Reading a nanobody interface on the molybdopterin synthase sulfur carrier subunit

The surface our nanobody covers has two parts: an exposed strand, with backbone groups available for hydrogen bonding, and a neighboring helical stretch that mixes hydrophobic and charged side chains. It belongs to the molybdopterin synthase sulfur carrier subunit from Mycobacteriaceae. Every structure and binding effect we discuss, however plausible, is a prediction rather than a measurement.

Here is the target: MTQVSDESAGIQVTVRYFAAARAAAGAGSEKVTLRSGATVAELIDGLSVRDVRLATVLSRCSYLRDGIVVRDDAVALSAGDTIDVLPPFAGG

And here is the starting nanobody: QVQLQESGGGLVQAGGSLRLSCAASGNTSSIEYMGWYRQAPGKEREFVAGIIADILSDADSVKGRFTISRDNAKNTVYLQMNSLKPEDTAVYYCAARLREAFERYWGQGTQVTVSS

A model of the two together, with the target as the first chain:
């Protein structure tokens, strides 16, 4: 019972991590493949499952979508979007 | 509560391919995340690729050369590594995070060595 799952294509976005988010994620950026219609909220929730430290940092971050502040994280992502993960400055 | 066993590492020439496997045992029904990390000598452990349900991700450092996949039982993940370069030389670790667990569980690691 070892059949490998088919990893169907969806939309692909790039996530870039800055400062404490980079340390918590263990990478400066990554490409993430999600279902068509996935939202910014779904992306962040998914990444948060990876690790408690990352989840904690992500809960305090602000996000840019192609350089524009995300105010409504229920907005759907588009293929090729870049999401910047910006933790607050010191004092958090 | 979960044990992870990596396999498939070894010595390979640059340009070659390897497929790593990570088998989970124990309380596997609670696993929500499995991923691959690597640590080269003198460097910090870095994220390589991960899978949560239908969300796949891979770090830019591997530039789509590595593909993560999972078996139907969701107890084994694979890392297909193509177009290997000497800078990919590292110990590769499997990690899993269980629902409501505070920390990740880690495998013992498998060495990948890419010769030029």

Residues are numbered sequentially along each chain, without an antibody numbering scheme. The nanobody's CDR2 and nearby framework run along the target strand from Ser29 to Leu34, while CDR1 and CDR3 meet the region from Ser48 to Val52. Edits are always to the binder, and each candidate is built from and compared with the best design so far, the incumbent.

Candidate 1. We begin with Ile52Asn and Leu56Asn in CDR2 and Arg97Gln in CDR3. Ile52 rests against target Gly46 and Val49, and Leu56 forms a backbone hydrogen bond with target Thr33. Arg97 hydrogen-bonds to the backbone of target Ser48 and Val49 and lies against Asp51 and Val52. Predicted binding is greatly reduced. The complex cannot be modelled with confidence, so we have no new contacts to read. Losing hydrophobic packing or arginine's reach could be responsible, but we cannot single out an edit.

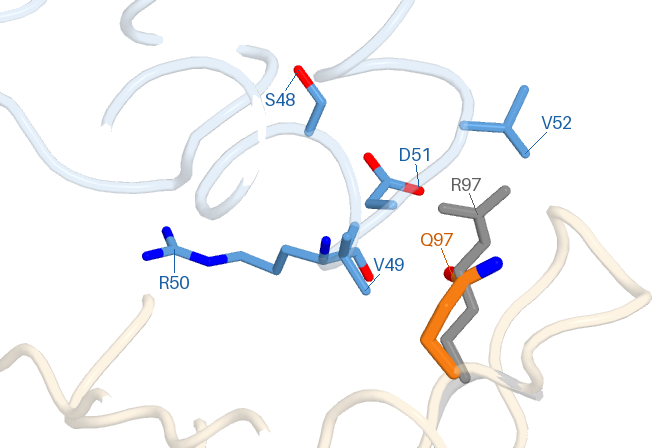
Arg97Gln, laid onto the earlier pose, with target Ser48 through Val52; in the close-ups, the old side chain is gray, the new one orange and the target blue. In every panel, a dashed line is a polar contact in that particular model; the text counts only contacts that most of the models share.

Candidate 2. Next comes Arg104Ala in CDR3, where the arginine lies against target Asp51 and forms a salt bridge with it. This candidate is expected to be a much weaker binder. Its placement on the target is uncertain, but alanine has neither the length nor the charge to pair with Asp51, which probably explains the loss.

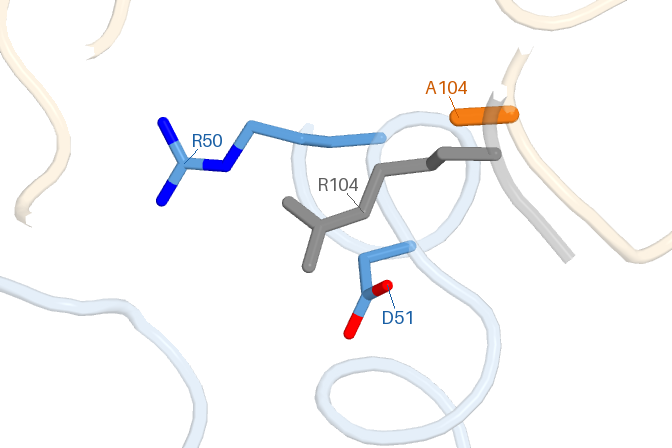
Arg104Ala with target Arg50 and Asp51.

Candidate 3. Asp58Lys reverses a charge in CDR2, at a residue whose backbone hydrogen-bonds to that of target Lys31. The edit is expected to hurt. No reliable pose emerges. Lysine could in principle make the same backbone bond, so the likelier trouble is a positive charge placed beside the target's own lysine.

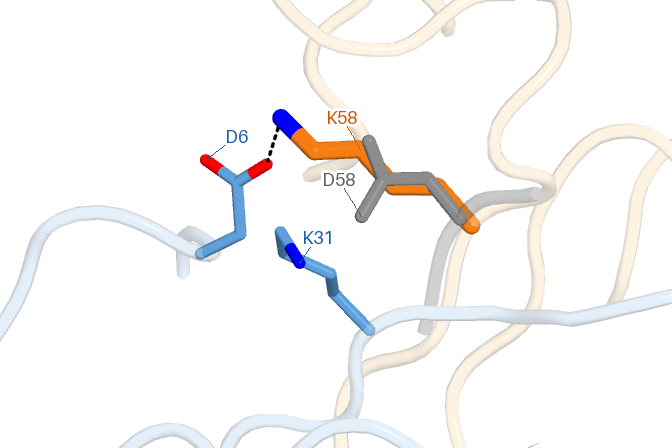
Asp58Lys with target Asp6 and Lys31.

Candidate 4. Leu56Ile exchanges one isomer for another at the CDR2 position that pairs with the backbone of target Thr33. Predicted binding is essentially unchanged, and we keep the incumbent. The hydrogen bond survives, although binder Ser57 loses its contact with target Val32. A bond between backbones plausibly accommodates either side chain.

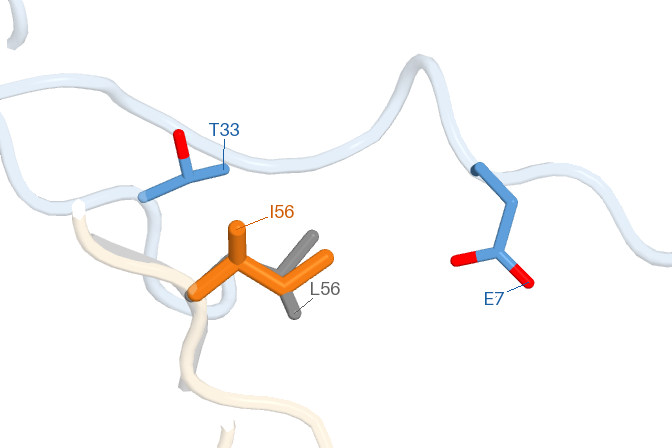
Leu56Ile with target Glu7 and Thr33.

Candidate 5. Now we combine Tyr33Ser in CDR1 with Phe102Asn and Arg104His in CDR3. Tyr33 leans on target Arg50, Phe102 on target Val52, and Arg104 pairs with target Asp51. Together, these edits are predicted to destabilize the complex severely. The pose is too uncertain to interpret. Two aromatic contacts and a salt bridge are at stake at once, and we cannot divide the cost among them.

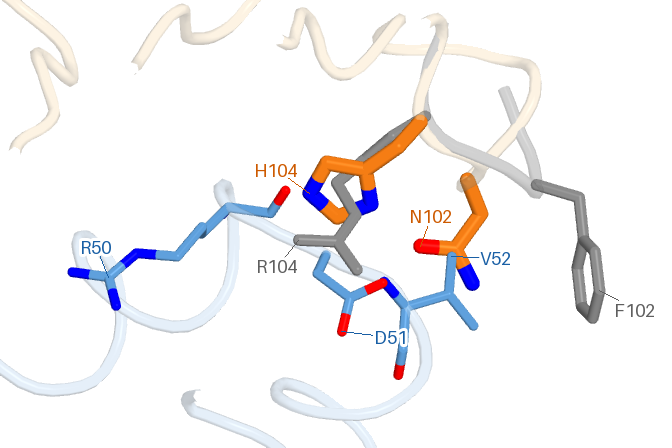
Arg104His and Phe102Asn, laid onto the earlier pose, with target Arg50, Asp51 and Val52.

Candidate 6. Tyr33Gly, on its own, removes the CDR1 ring that lies against target Arg50. We expect a far weaker binder, and no dependable pose is found. An aromatic face is a good partner for arginine's long, flat-ended side chain, so the lost packing is a likely cause. Glycine may also loosen the binder's backbone.

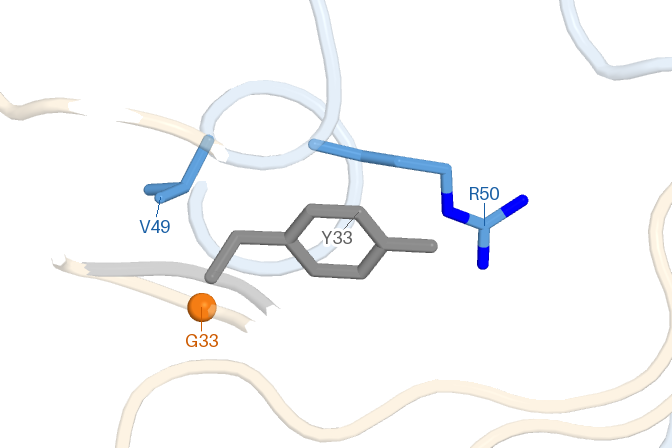
Tyr33Gly, laid onto the earlier pose, with target Val49 and Arg50.

Candidate 7. Ile52Val trims one carbon from the CDR2 side chain that touches target Gly46 and Val49. The modelled interface improves greatly, and this becomes the incumbent. The valine still meets target Val49 but no longer Gly46, and binder Ser57 loses its contact with target Val32. Those losses do not explain the gain. Perhaps the smaller side chain sits more comfortably against the helix while remaining hydrophobic.

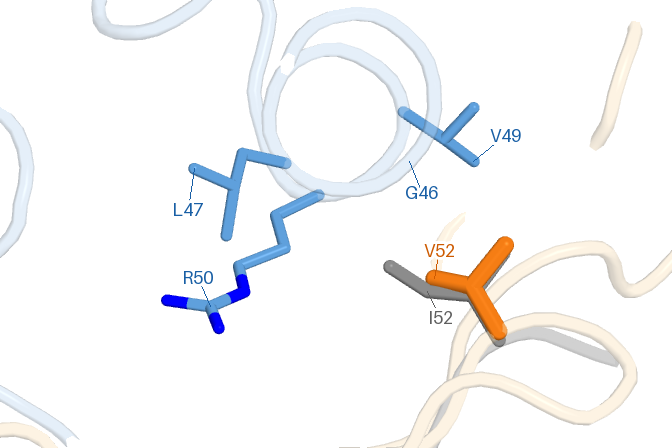
Ile52Val with target Gly46, Leu47, Val49 and Arg50.

Candidate 8. Here we have Ser30Arg in CDR1, with Glu100Gly and Phe102Asp in CDR3. Ser30 and Glu100 have no persistent contact with the target, while Phe102 rests on target Val52. Predicted binding is improved, so all three edits go forward. Arg30 and Gly100 make no lasting contact either, Asp102 only grazes Val52, and binder Glu32 settles against target Val49, as in the starting design. The ring at 102 appears dispensable in this combination, but no single edit can take the credit.

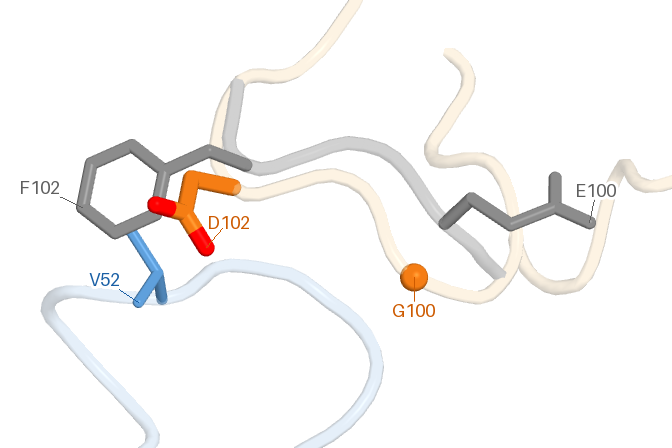
Phe102Asp and Glu100Gly with target Val52.

Candidate 9. Leu56Thr puts a small polar side chain on the residue that bonds to the backbone of target Thr33. The edit is predicted to stabilize the complex, giving us a new incumbent. The backbone bond holds, and binder Ser57 regains target Val32. Two salt bridges disappear, from binder Asp60 to target Lys31 and from binder Glu103 to target Arg53. Threonine is well suited to strands and may help this segment lie against the target.

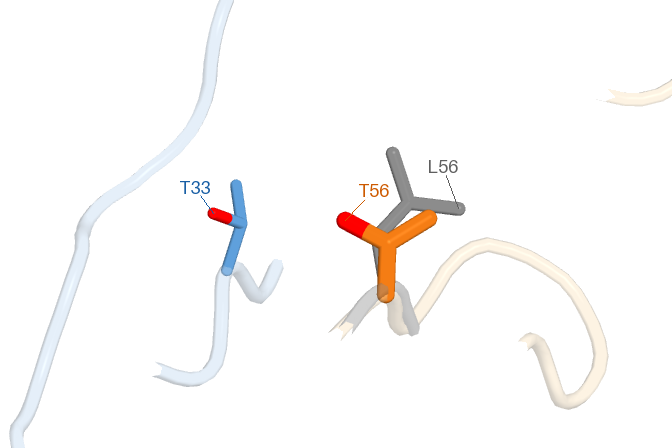
Leu56Thr with target Thr33.

Candidate 10. Thr56Ile keeps the branched shape but drops the hydroxyl, again opposite target Thr33. Predicted binding holds roughly level, and threonine stays. The backbone bond persists, both salt bridges return and binder Asp102 packs against target Val52, while binder Ser57 loses target Val32. Since isoleucine has now roughly matched both leucine and threonine, on different backgrounds, we should infer no strong demand for polarity here.

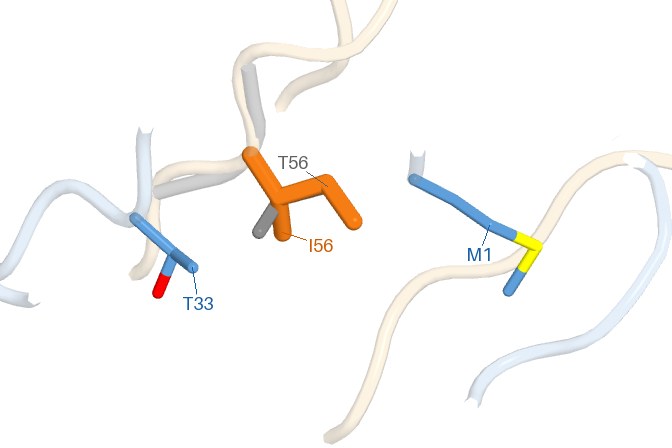
Thr56Ile with target Met1 and Thr33.

Candidate 11. Asp54Tyr places a large ring in CDR2, where the aspartate only brushes target Thr33. The modelled interface deteriorates sharply. The tyrosine skims target Thr33, Leu34, Arg35 and Glu42 without packing firmly on any of them. Its bulk may fit poorly, or the loss of negative charge may matter; the contacts do not settle it.

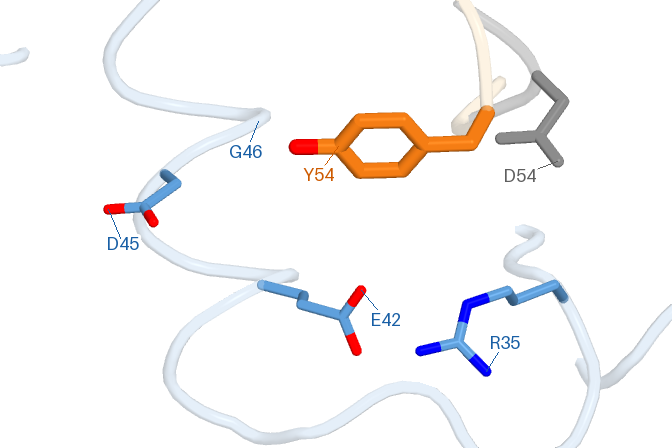
Asp54Tyr with target Arg35, Glu42, Asp45 and Gly46.

Candidate 12. Arg104Asn puts a short, neutral amide in place of the salt-bridge partner of target Asp51. This is expected to hurt badly. The asparagine hydrogen-bonds to the backbone of target Arg50, and binder Asp60 regains its bridge to target Lys31. But the Asp51 pairing is gone, and binder Arg97 loses its hold on target Ser48 and Val52. As with alanine, the missing reach and charge seem decisive, and Arg104 may also help position Arg97.

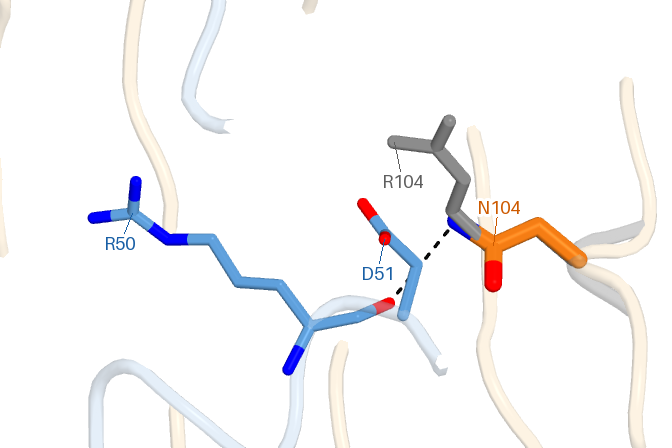
Arg104Asn with target Arg50 and Asp51.

Candidate 13. Asp58Ser removes the charge from the residue paired with the backbone of target Lys31. We see no real change in predicted binding, and the incumbent stands. Serine keeps the backbone bond, and binder Asp60 forms its salt bridge with Lys31. Set beside the lysine result, this suggests that position 58 can do without a negative charge but takes poorly to a long, positive side chain.

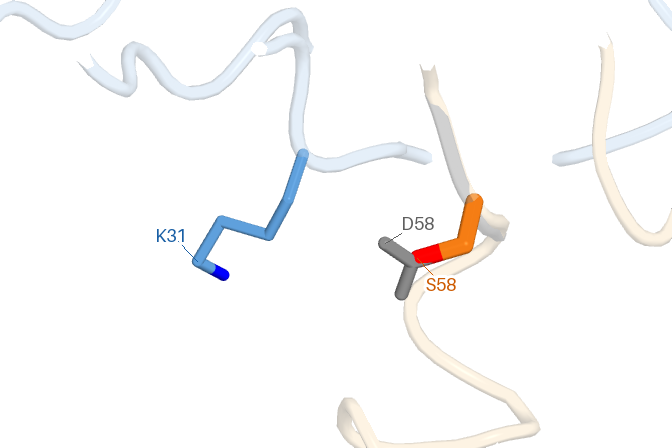
Asp58Ser with target Lys31.

Candidate 14. This one joins Tyr33Glu, Ser57Ala and Arg104Asn. Tyr33 rests on target Arg50, and Arg104 pairs with target Asp51. Ser57, in CDR2, hydrogen-bonds to target Glu30 and Arg50 and touches Val32. The result is expected to be a much weaker binder, with no trustworthy pose. Arg104Asn was already costly alone, so we cannot tell what removing the ring or the serine hydroxyl adds.

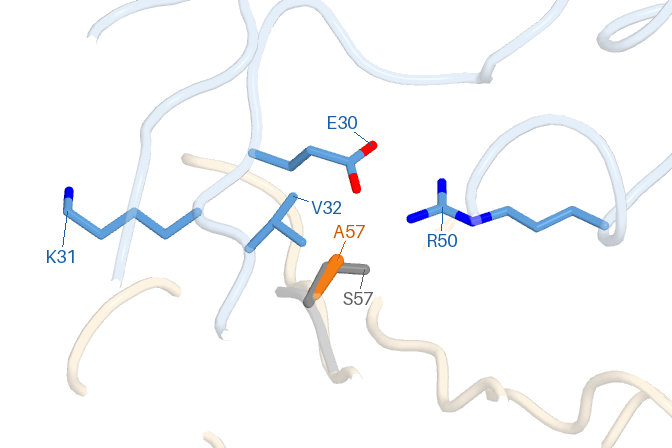
Ser57Ala, laid onto the earlier pose, with target Glu30, Lys31, Val32 and Arg50.

Candidate 15. Asp102Gln lengthens and neutralizes a CDR3 side chain that has only a glancing contact with target Val52. Predicted binding is about the same, so aspartate remains. Glutamine touches Val52 just as lightly, which suggests a peripheral position where the charge matters little.

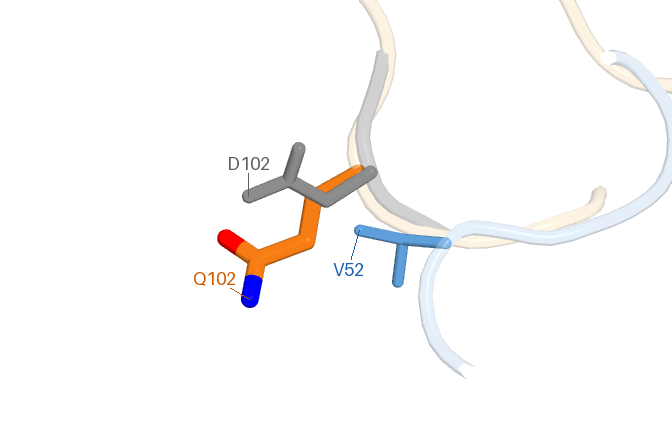
Asp102Gln with target Val52.

Candidate 16. Asp54Thr, Asp58Thr and Asp102Gln remove three negative charges. Asp54 brushes target Thr33, Asp58 bonds to the backbone of target Lys31, and Asp102 grazes target Val52. Predicted binding is effectively unchanged, and none of the edits is kept. All three contacts persist. Binder Asp60 gains a hydrogen bond to target Ser29 and a salt bridge to Lys31, while binder Ser57 loses target Val32. Unless the edits offset one another, these charges are dispensable, making bulk the likelier problem with tyrosine at 54.

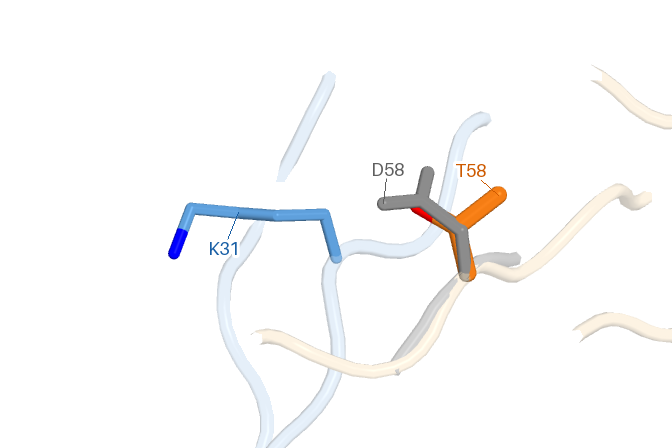
Asp58Thr with target Lys31.

The best design overall is candidate 9, carrying Ser30Arg, Ile52Val, Leu56Thr, Glu100Gly and Phe102Asp. It is expected to be a much stronger binder than the starting nanobody, and its interface is modelled with confidence.

Its sequence is: QVQLQESGGGLVQAGGSLRLSCAASGNTSRIEYMGWYRQAPGKEREFVAGIVADITSDADSVKGRFTISRDNAKNTVYLQMNSLKPEDTAVYYCAARLRGADERYWGQGTQVTVSS

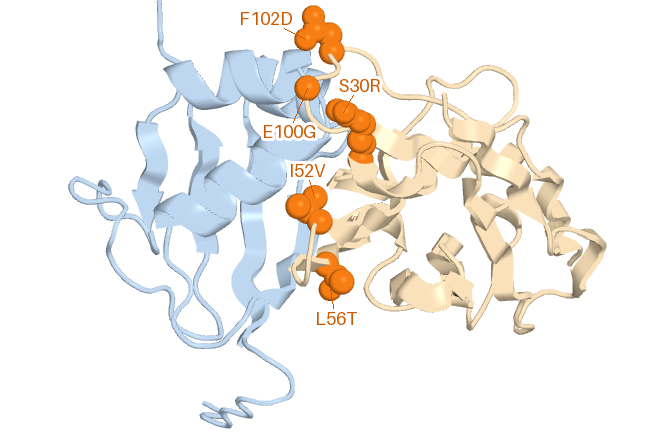
The whole final complex, with the target pale blue, the binder pale orange and the side chains that differ from the start as orange spheres.

So what does this target want? On the helical side, the predictions favor a long, positive Arg104 against target Asp51, an aromatic Tyr33 against target Arg50, and a compact, hydrophobic valine at binder position 52 against target Val49. Along the strand, the modelled binder pairs its backbone at 56, 58 and 60 with target Thr33, Lys31 and Ser29. Threonine or isoleucine serves at 56, and a small acidic or neutral polar residue at 58.

The final model also has binder Phe47 against target Gly26, Ala27, Glu30 and Arg50, Ile55 against target Leu34, Ser57 bonded to target Glu30 and Arg50, and Arg97 bonded to the helix backbone, though no candidate tests any of these alone. Position 102 appears forgiving, and the salt bridges from binder Asp60 and Glu103 come and go without tracking predicted binding. The predictions argue against shortening and neutralizing Arg104, stripping the ring from Tyr33, placing lysine at 58 or putting a bulky aromatic at 54.